# A nanobody on the GYD domain-containing protein, change by change

Target, a bacterial GYD domain-containing protein: MATYIILSKLGPHAFETPDGLKGIATLVREKLRKECPKATWVQSYGCMGSYDVVDIVESDDPQQIEKAVMIIRALGRSTTETLLATPWDEFLKAL

Starting binder, a nanobody, with residues numbered sequentially along the chain: QVQLQESGGGLVQAGGSLRLSCAASGSISSGNLVGWYRQAPGKQREFVAISYEDLSSYAGSVKGRFTISRDNAKNTVYLQMNSLEPEDTAVYYCNVHISKSLYWGQGTQVTVSA

The predicted pose of the binder on its target:
Amino acid sequence: MATYIILSKLGPHAFETPDGLKGIATLVREKLRKECPKATWVQSYGCMGSYDVVDIVESDDPQQIEKAVMIIRALGRSTTETLLATPWDEFLKAL
Amino acid sequence: QVQLQESGGGLVQAGGSLRLSCAASGSISSGNLVGWYRQAPGKQREFVAISYEDLSSYAGSVKGRFTISRDNAKNTVYLQMNSLEPEDTAVYYCNVHISKSLYWGQGTQVTVSA
Repeated sequence: MATYIILSKLGPHAFETPDGLKGIATLVREKLRKECPKATWVQSYGCMGSYDVVDIVESDDPQQIEKAVMIIRALGRSTTETLLATPWDEFLKAL
Repeated sequence: QVQLQESGGGLVQAGGSLRLSCAASGSISSGNLVGWYRQAPGKQREFVAISYEDLSSYAGSVKGRFTISRDNAKNTVYLQMNSLEPEDTAVYYCNVHISKSLYWGQGTQVTVSA
């Protein structure tokens, strides 16, 4: 089981009205549920700063994360960066 | 360039139904995000419905009453509006996302009388 952090920036047409963002988010969530059943969404955050959304996702299958990223980019009209993350104490143990 | 033209608006009594159409000059596929928005006088444009593939999402105020659909062979998007209320009175706009571009129609007036 590996942890991934997906950092997203909403594109210029990610939503056309403030209430429309809820509509897009619903479609993305439904698509992810259908297409990425082996990915567990641990938590999602709306953010201030360089990124707009941060998703913490766990999976044993990296292809599930790749598919999720493509759905977020295409349907969510976003750009993304994806980090493979290791809990800090676990990271230190490997040194 | 894609041009969109809405039609099917008009005057209807409360409780009635209308079907709006949005004809596109170019091809629309299931992979294109399509939507309906509306703007009443003196108000900001608001979200009504969007569709992508077999998925749809609706504003809370219209959920259960309105249905977005499309006929990709005819390059047309529809909005079926049932149980209309005076508060649904607005100019209705369709839009389509194609590649990296967003295209809007000119709007069609819907007026719901008490």

Every structure and every verdict on binding here was computed, by scoring the interface in a structure prediction model, and none was measured in a laboratory.

## 1. Positions 56, 97, 99 and 100

The first mutant carried four changes. In CDR2, alanine came in place of Ser56, which only grazed the target's Leu27. The others were in CDR3: arginine in place of His97, glycine in place of Ser99 and glutamate in place of Lys100. His97 had lain against the target's His13 and Arg77 and hydrogen-bonded to Arg77, while Ser99 and Lys100 made only slight contact.

The calculation favored this mutant, which became the incumbent. Arg97 now formed a salt bridge with the target's Glu16 and a hydrogen bond to the backbone of His13, although it also sat near the like-charged Arg77. Gly99 made a backbone hydrogen bond to Arg77, and Glu100 touched nothing steadily. The new charge pairing with Glu16 probably helped, but the four changes were not tested separately.

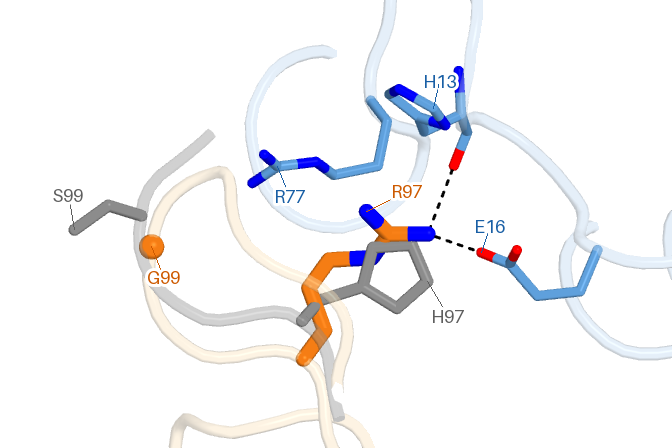
Arginine in place of His97 and glycine in place of Ser99, with the target's His13, Glu16 and Arg77 (old side chains gray, new ones orange, target residues blue). Only one of the repeated predictions is pictured each time, with dashes for its possible hydrogen bonds; the text counts only contacts that most of the models share.

## 2. Positions 52, 57 and 100

Two changes fell in CDR2: tryptophan in place of Tyr52, which lay against the target's Leu75, and threonine in place of Ser57. That serine hydrogen-bonded to the backbone of the target's Gly23 and nestled against Gly23, Thr26 and Leu27. In CDR3, serine replaced Glu100, which had no steady contact.

Predicted affinity fell sharply, and the incumbent stayed. Trp52 reached the target's Lys31 as well as Leu75, but Thr57 lost both the hydrogen bond and the contact with Thr26. Threonine is bulkier than serine, and there may be little room for it beside Gly23.

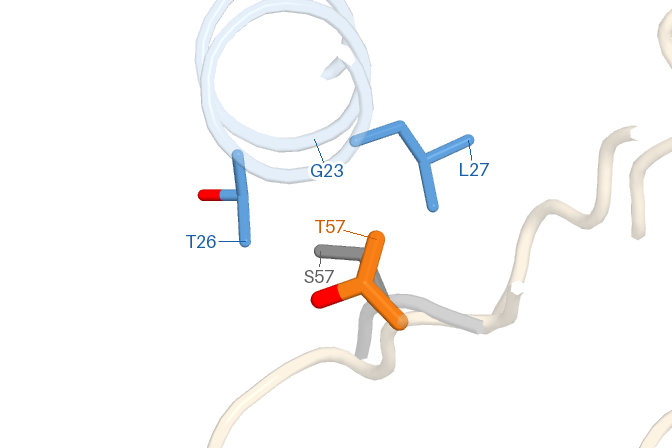
Threonine in place of Ser57, with the target's Gly23, Thr26 and Leu27.

## 3. Positions 33, 50 and 52

Here three largely nonpolar contacts were changed at once: serine in place of Leu33 in CDR1, and threonine in place of both Ile50 and Tyr52 in CDR2. Leu33 had covered the target's Ile24, Ile50 had filled the space around Gly23, Ile24 and Leu27, and Tyr52 had rested on Leu75.

This mutant ranked far worse and was dropped. The model could not place it on the target with confidence, so its new contacts cannot be read. A likely reason is that small, polar side chains gave up much of the nonpolar surface facing Ile24, Leu27 and Leu75.

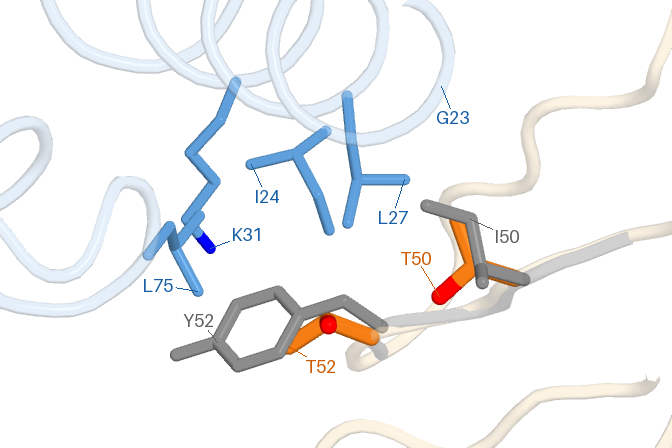
Threonine in place of Ile50 and of Tyr52, with the target's Gly23, Ile24, Leu27, Lys31 and Leu75.

## 4. Positions 54, 57 and 97

The next mutant had glutamate in place of Asp54, arginine in place of Ser57 and proline in place of Arg97. In the incumbent, Asp54 formed a salt bridge with the target's Lys34, Ser57 sat close against Gly23, and Arg97 paired with Glu16.

It was predicted to bind much worse, and the incumbent was kept. Again no reliable arrangement of the complex emerged. Arginine is far larger than serine, so crowding at position 57 is one plausible cause, though the other two changes could have contributed.

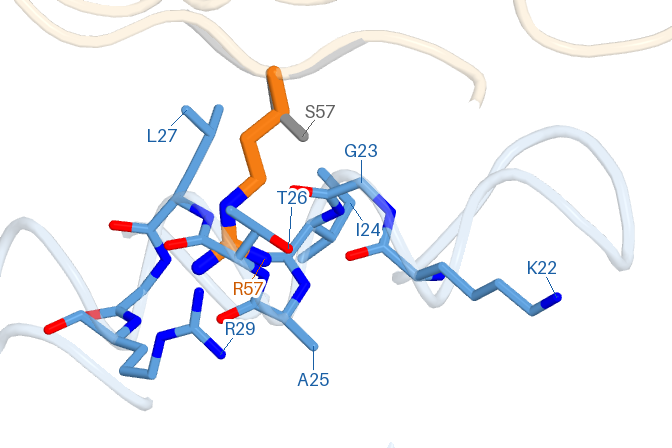
Arginine in place of Ser57, laid onto the earlier design's pose, with the target's Lys22 to Arg29 around it.

## 5. Positions 55, 57 and 97

This time glutamine stood in place of Leu55, whose side chain lay along the target's Glu30 and Lys31. Asparagine replaced Ser57, and alanine replaced Arg97, the partner of Glu16.

The calculation strongly disfavored the combination, which was not carried forward. The predicted complex was too uncertain to show what the new residues touched. Alanine has no charge, so the loss of the pairing with Glu16 may be part of the explanation.

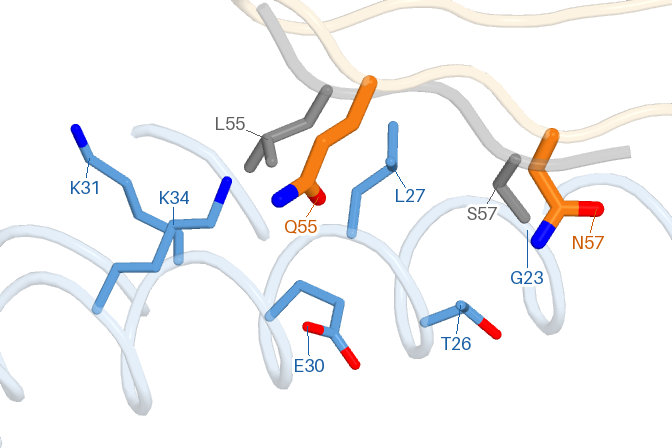
Asparagine in place of Ser57 and glutamine in place of Leu55, with the target's Gly23, Thr26, Leu27, Glu30, Lys31 and Lys34.

## 6. Positions 53, 97 and 100

In CDR2, glutamine took the place of Glu53, which formed a salt bridge with the target's Lys31. In CDR3, glycine took the place of Arg97, and aspartate that of Glu100, still without a steady contact.

The mutant was predicted to weaken binding greatly, so the incumbent remained. Gln53 kept a hydrogen bond to Lys31, but Gly97 did no more than brush Arg77, and Asp100 only skimmed His13. Farther off, the binder's Phe47 lost its backbone hydrogen bond to the target's Asp19. The simplest inference is that two charge pairings, with Lys31 and with Glu16, had gone together.

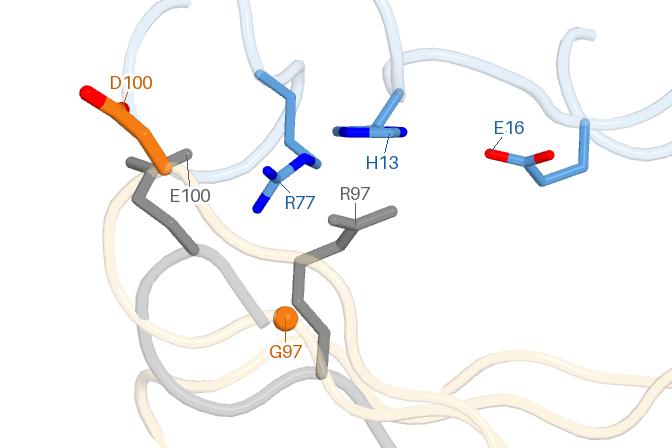
Glycine in place of Arg97 and aspartate in place of Glu100, with the target's His13, Glu16 and Arg77.

## 7. Positions 53, 55 and 57

All three changes lay in CDR2: aspartate in place of Glu53, isoleucine in place of Leu55 and lysine in place of Ser57. The old residues had, in turn, paired with the target's Lys31, lain along Glu30 and Lys31, and sat against Gly23, Thr26 and Leu27.

Predicted affinity dropped by a large margin, and the mutant was set aside. The model gave no dependable view of the interface. Aspartate keeps the negative charge but is shorter than glutamate, so it may not have reached Lys31 as well. The other two changes are equally open to suspicion.

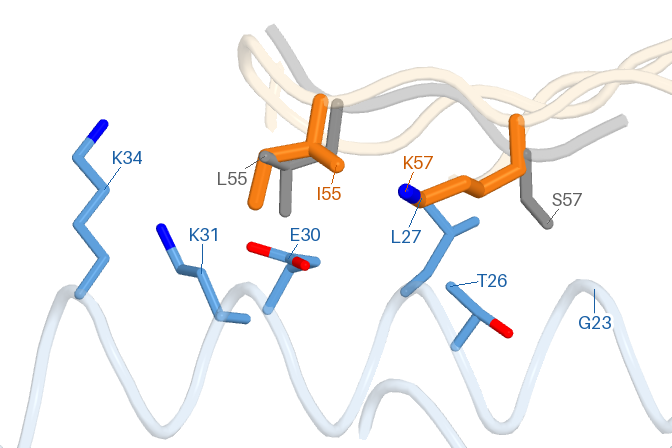
Lysine in place of Ser57 and isoleucine in place of Leu55, with the target's Gly23, Thr26, Leu27, Glu30, Lys31 and Lys34.

## 8. Positions 54, 55, 99 and 102

Serine replaced Asp54, the partner of the target's Lys34, and phenylalanine replaced Leu55. In CDR3, phenylalanine replaced Gly99, which made a backbone hydrogen bond to Arg77, and isoleucine replaced Leu102, which lay against Glu16.

This mutant ranked worse than the incumbent, which stayed in place. Phe55 spread over Glu30, Lys31 and Lys34, and Ile102 touched both His13 and Glu16. Yet Ser54 merely grazed Lys34, and the unchanged Arg97 lost its salt bridge with Glu16. Uncharged serine cannot replace aspartate's attraction to Lys34, which may account for some of the loss.

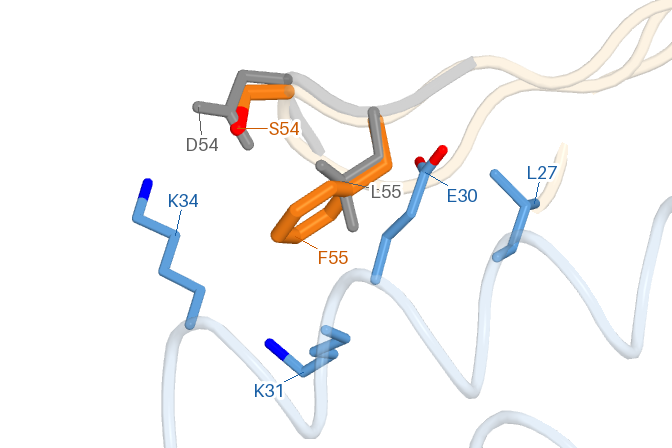
Phenylalanine in place of Leu55 and serine in place of Asp54, with the target's Leu27, Glu30, Lys31 and Lys34.

## 9. Positions 29, 32 and 102

Two changes were in CDR1, at residues without steady target contact: leucine in place of Ser29 and aspartate in place of Asn32. The third, in CDR3, was serine in place of Leu102, which rested on the target's Glu16.

The calculation favored this mutant, and it became the new incumbent. Leu29 and Asp32 still touched nothing steadily, whereas Ser102 hydrogen-bonded to Glu16 and lay against His13. A small polar residue probably suits the charged Glu16 better than leucine does, though the CDR1 changes may have had effects that the contacts do not show.

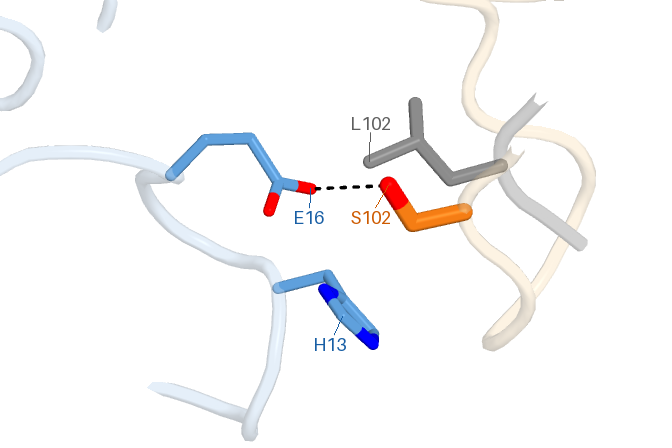
Serine in place of Leu102, with the target's His13 and Glu16.

## 10. Positions 50, 95 and 101

Arginine came in place of Ile50, which sat among the target's Gly23, Ile24 and Leu27. In CDR3, histidine replaced Asn95, a neighbor of Glu16, and asparagine replaced Ser101, which had no steady contact.

The result was a much lower predicted affinity, and the incumbent held. Arg50 gained a hydrogen bond to the backbone of Gly20 and still touched Ile24 and Leu27. His95 kept its place against Glu16, but Ser102 no longer lay against His13. A likely cost was putting a charged side chain beside nonpolar Ile24 and Leu27.

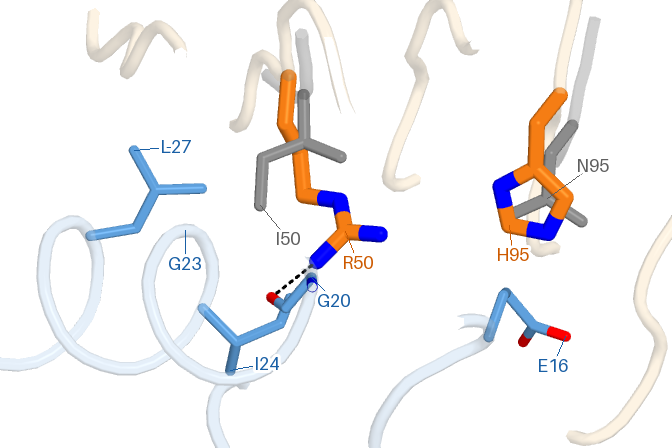
Arginine in place of Ile50 and histidine in place of Asn95, with the target's Glu16, Gly20, Gly23, Ile24 and Leu27.

## 11. Positions 51, 52, 57 and 102

In CDR2, glycine replaced Ser51, which skimmed the target's Leu27, arginine replaced Tyr52, which rested on Leu75, and glutamate replaced Ser57, snug against Gly23. In CDR3, threonine replaced Ser102, the hydrogen-bonding partner of Glu16.

The mutant was heavily disfavored and went no further. Its pose was too doubtful to interpret. Exchanging an aromatic ring for a charged side chain next to Leu75 may have hurt, but nothing separates that change from the other three.

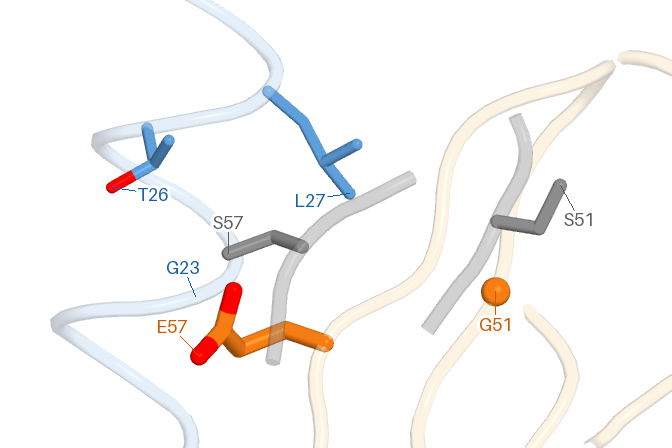
Glutamate in place of Ser57 and glycine in place of Ser51, with the target's Gly23, Thr26 and Leu27.

## 12. Positions 33, 99, 100 and 102

Glutamine stood in place of Leu33, which covered the target's Ile24. In CDR3, serine replaced Gly99 and aspartate replaced Glu100, both only lightly in contact, and leucine replaced Ser102, which bonded to Glu16.

This mutant was predicted to bind worse, leaving the incumbent unchanged. Gln33 made only passing contact with Ile24, Leu75 and Arg77. Ser99 gained a backbone hydrogen bond to Arg77, while Leu102 touched Glu16 without a hydrogen bond. Polar glutamine is probably a poorer match than leucine for nonpolar Ile24.

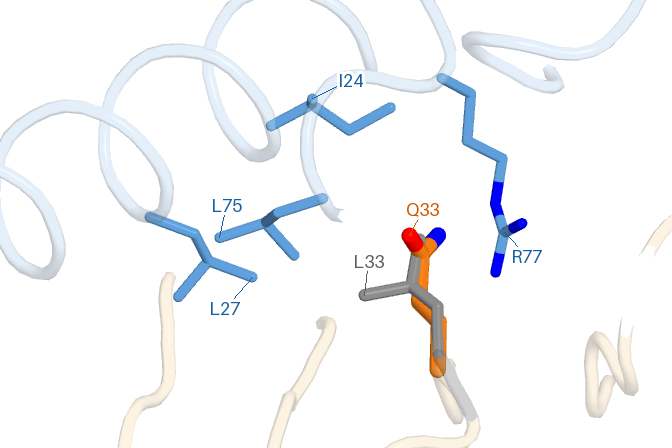
Glutamine in place of Leu33, with the target's Ile24, Leu27, Leu75 and Arg77.

## 13. Positions 30, 55 and 101

Asparagine replaced Ser30 in CDR1, methionine replaced Leu55 in CDR2, and glycine replaced Ser101 in CDR3. Of the old residues, only Leu55 made steady contact, along the target's Glu30 and Lys31.

The mutant ranked better and took over as the incumbent. Met55 kept the same two neighbors, Gly101 brushed Arg77, and the unchanged Tyr52 now touched Lys31 as well as Leu75. Methionine is nonpolar like leucine but more flexible, which may have helped it settle there. The contacts changed too little to explain the gain fully.

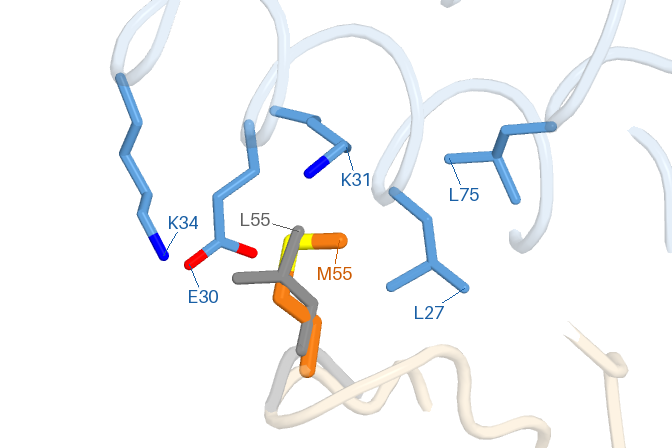
Methionine in place of Leu55, with the target's Leu27, Glu30, Lys31, Lys34 and Leu75.

## 14. Positions 50, 100 and 102

Tyrosine came in place of Ile50, seated among the target's Gly23, Ile24 and Leu27. In CDR3, tyrosine also replaced Glu100, which now made a backbone hydrogen bond to Arg77, and glutamine replaced Ser102.

Predicted affinity fell, and the incumbent was retained. Tyr50 kept the old neighbors and added Gly20, and Gln102 still hydrogen-bonded to Glu16. However, Tyr100 only grazed the target, and the unchanged Arg97 lost its contacts with His13. Tyrosine's larger size at position 50 or 100 may have disturbed the fit, but the contacts do not show which change mattered.

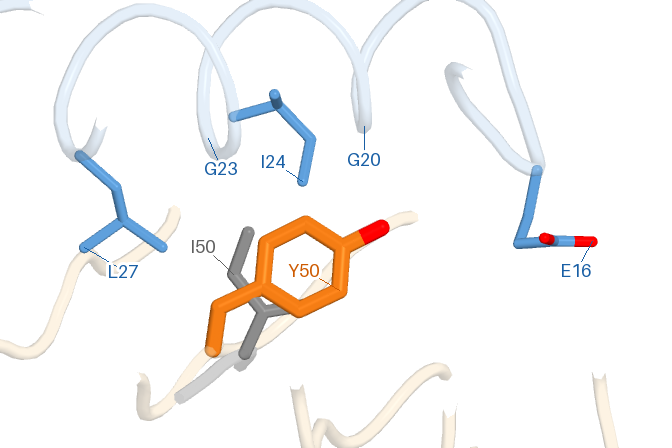
Tyrosine in place of Ile50, with the target's Glu16, Gly20, Gly23, Ile24 and Leu27.

## 15. Positions 33, 50 and 56

Tryptophan replaced Leu33, which lay over the target's Ile24. In CDR2, valine replaced Ile50 and leucine replaced Ala56, which had little contact with Leu27.

The calculation disfavored this mutant, so the incumbent stood. Trp33 reached Ile24, Leu27, Val28 and Leu75 and hydrogen-bonded to the backbone of Leu75. Val50, by contrast, only skimmed its old neighbors, and Arg97 no longer lay against His13. Valine is smaller than isoleucine and probably filled the space near Ile24 and Leu27 less well, a loss that Trp33's wider contact did not offset.

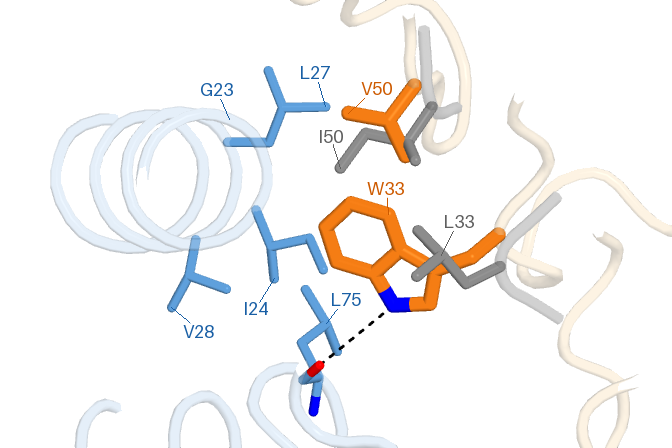
Tryptophan in place of Leu33 and valine in place of Ile50, with the target's Gly23, Ile24, Leu27, Val28 and Leu75.

## 16. Positions 52, 97, 101 and 102

Histidine replaced Tyr52, which touched the target's Lys31 and Leu75. In CDR3, lysine replaced Arg97, which hydrogen-bonded to the backbone of His13, Ala74 and Leu75. Leucine replaced Gly101, and aspartate replaced Ser102, the partner of Glu16.

The mutant was predicted to bind far worse and was not adopted. His52 kept both neighbors and hydrogen-bonded to Lys31. Lys97 formed a salt bridge with Glu16 but lost all three backbone hydrogen bonds. Asp102 paired with Arg77, yet its negative charge also sat near that of Glu16, and this repulsion is one likely cost.

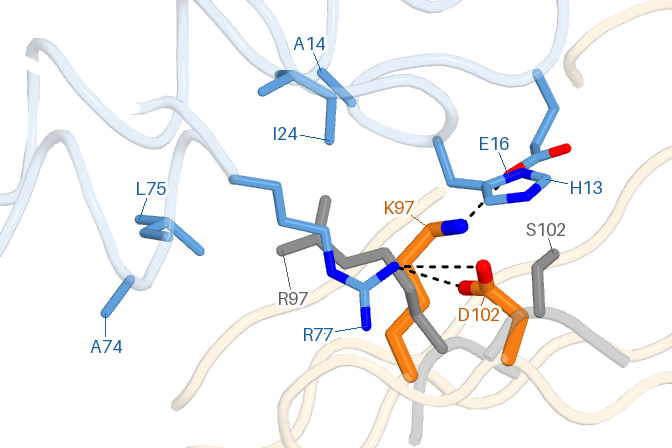
Lysine in place of Arg97 and aspartate in place of Ser102, with the target's His13, Ala14, Glu16, Ile24, Ala74, Leu75 and Arg77.

## The overall best design

The incumbent from the thirteenth mutant was the overall best, and it was predicted to bind far better than the starting design: QVQLQESGGGLVQAGGSLRLSCAASGSILNGDLVGWYRQAPGKQREFVAISYEDMASYAGSVKGRFTISRDNAKNTVYLQMNSLEPEDTAVYYCNVRIGEGSYWGQGTQVTVSA

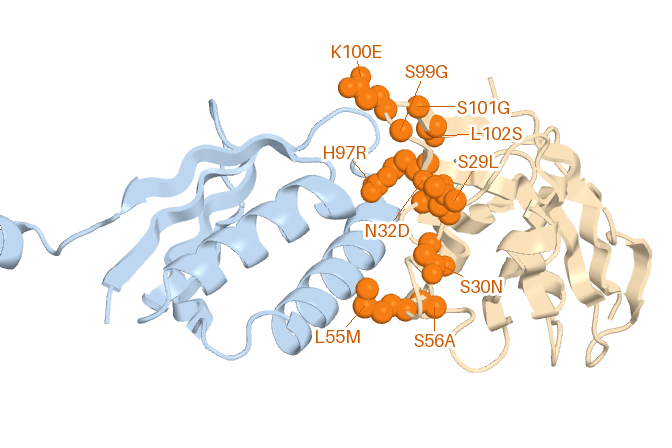
The whole final complex, with the target pale blue, the binder pale orange and the side chains that differ from the start shown as orange spheres.

## What this target wants from a binder

The predictions favor a nonpolar center flanked by charge pairs. Leu33 and Ile50 cover the target's Ile24, with Ile50 also reaching Gly23 and Leu27. Polar, charged, smaller and larger replacements all appeared in mutants that ranked worse. Tyr52 belongs beside Leu75 and Lys31, and no substitute, aromatic or otherwise, came in a better mutant.

Around that center, the predictions favor acidic residues at 53 and 54, facing Lys31 and Lys34. Even swaps between glutamate and aspartate there came in losing mutants. Position 55 seems to want a flexible nonpolar side chain: methionine was in a favored mutant, while glutamine, isoleucine and phenylalanine were not. Position 57 is best kept as serine, since every replacement was larger and came with a large predicted loss.

In CDR3, arginine at 97 suits the surface around Glu16 and His13, and even lysine was in a losing mutant. Serine at 102 suits Glu16, where aspartate risks repulsion. Glycine at 99 and 101 and glutamate at 100 came with favored mutants, but their own share is unknown.

Most of these changes were made together, so each lesson about a single position remains tentative. The safest reading is to avoid bulk near Gly23, polar or charged groups against Ile24 and Leu27, and the loss of charge partners for Glu16, Lys31 and Lys34.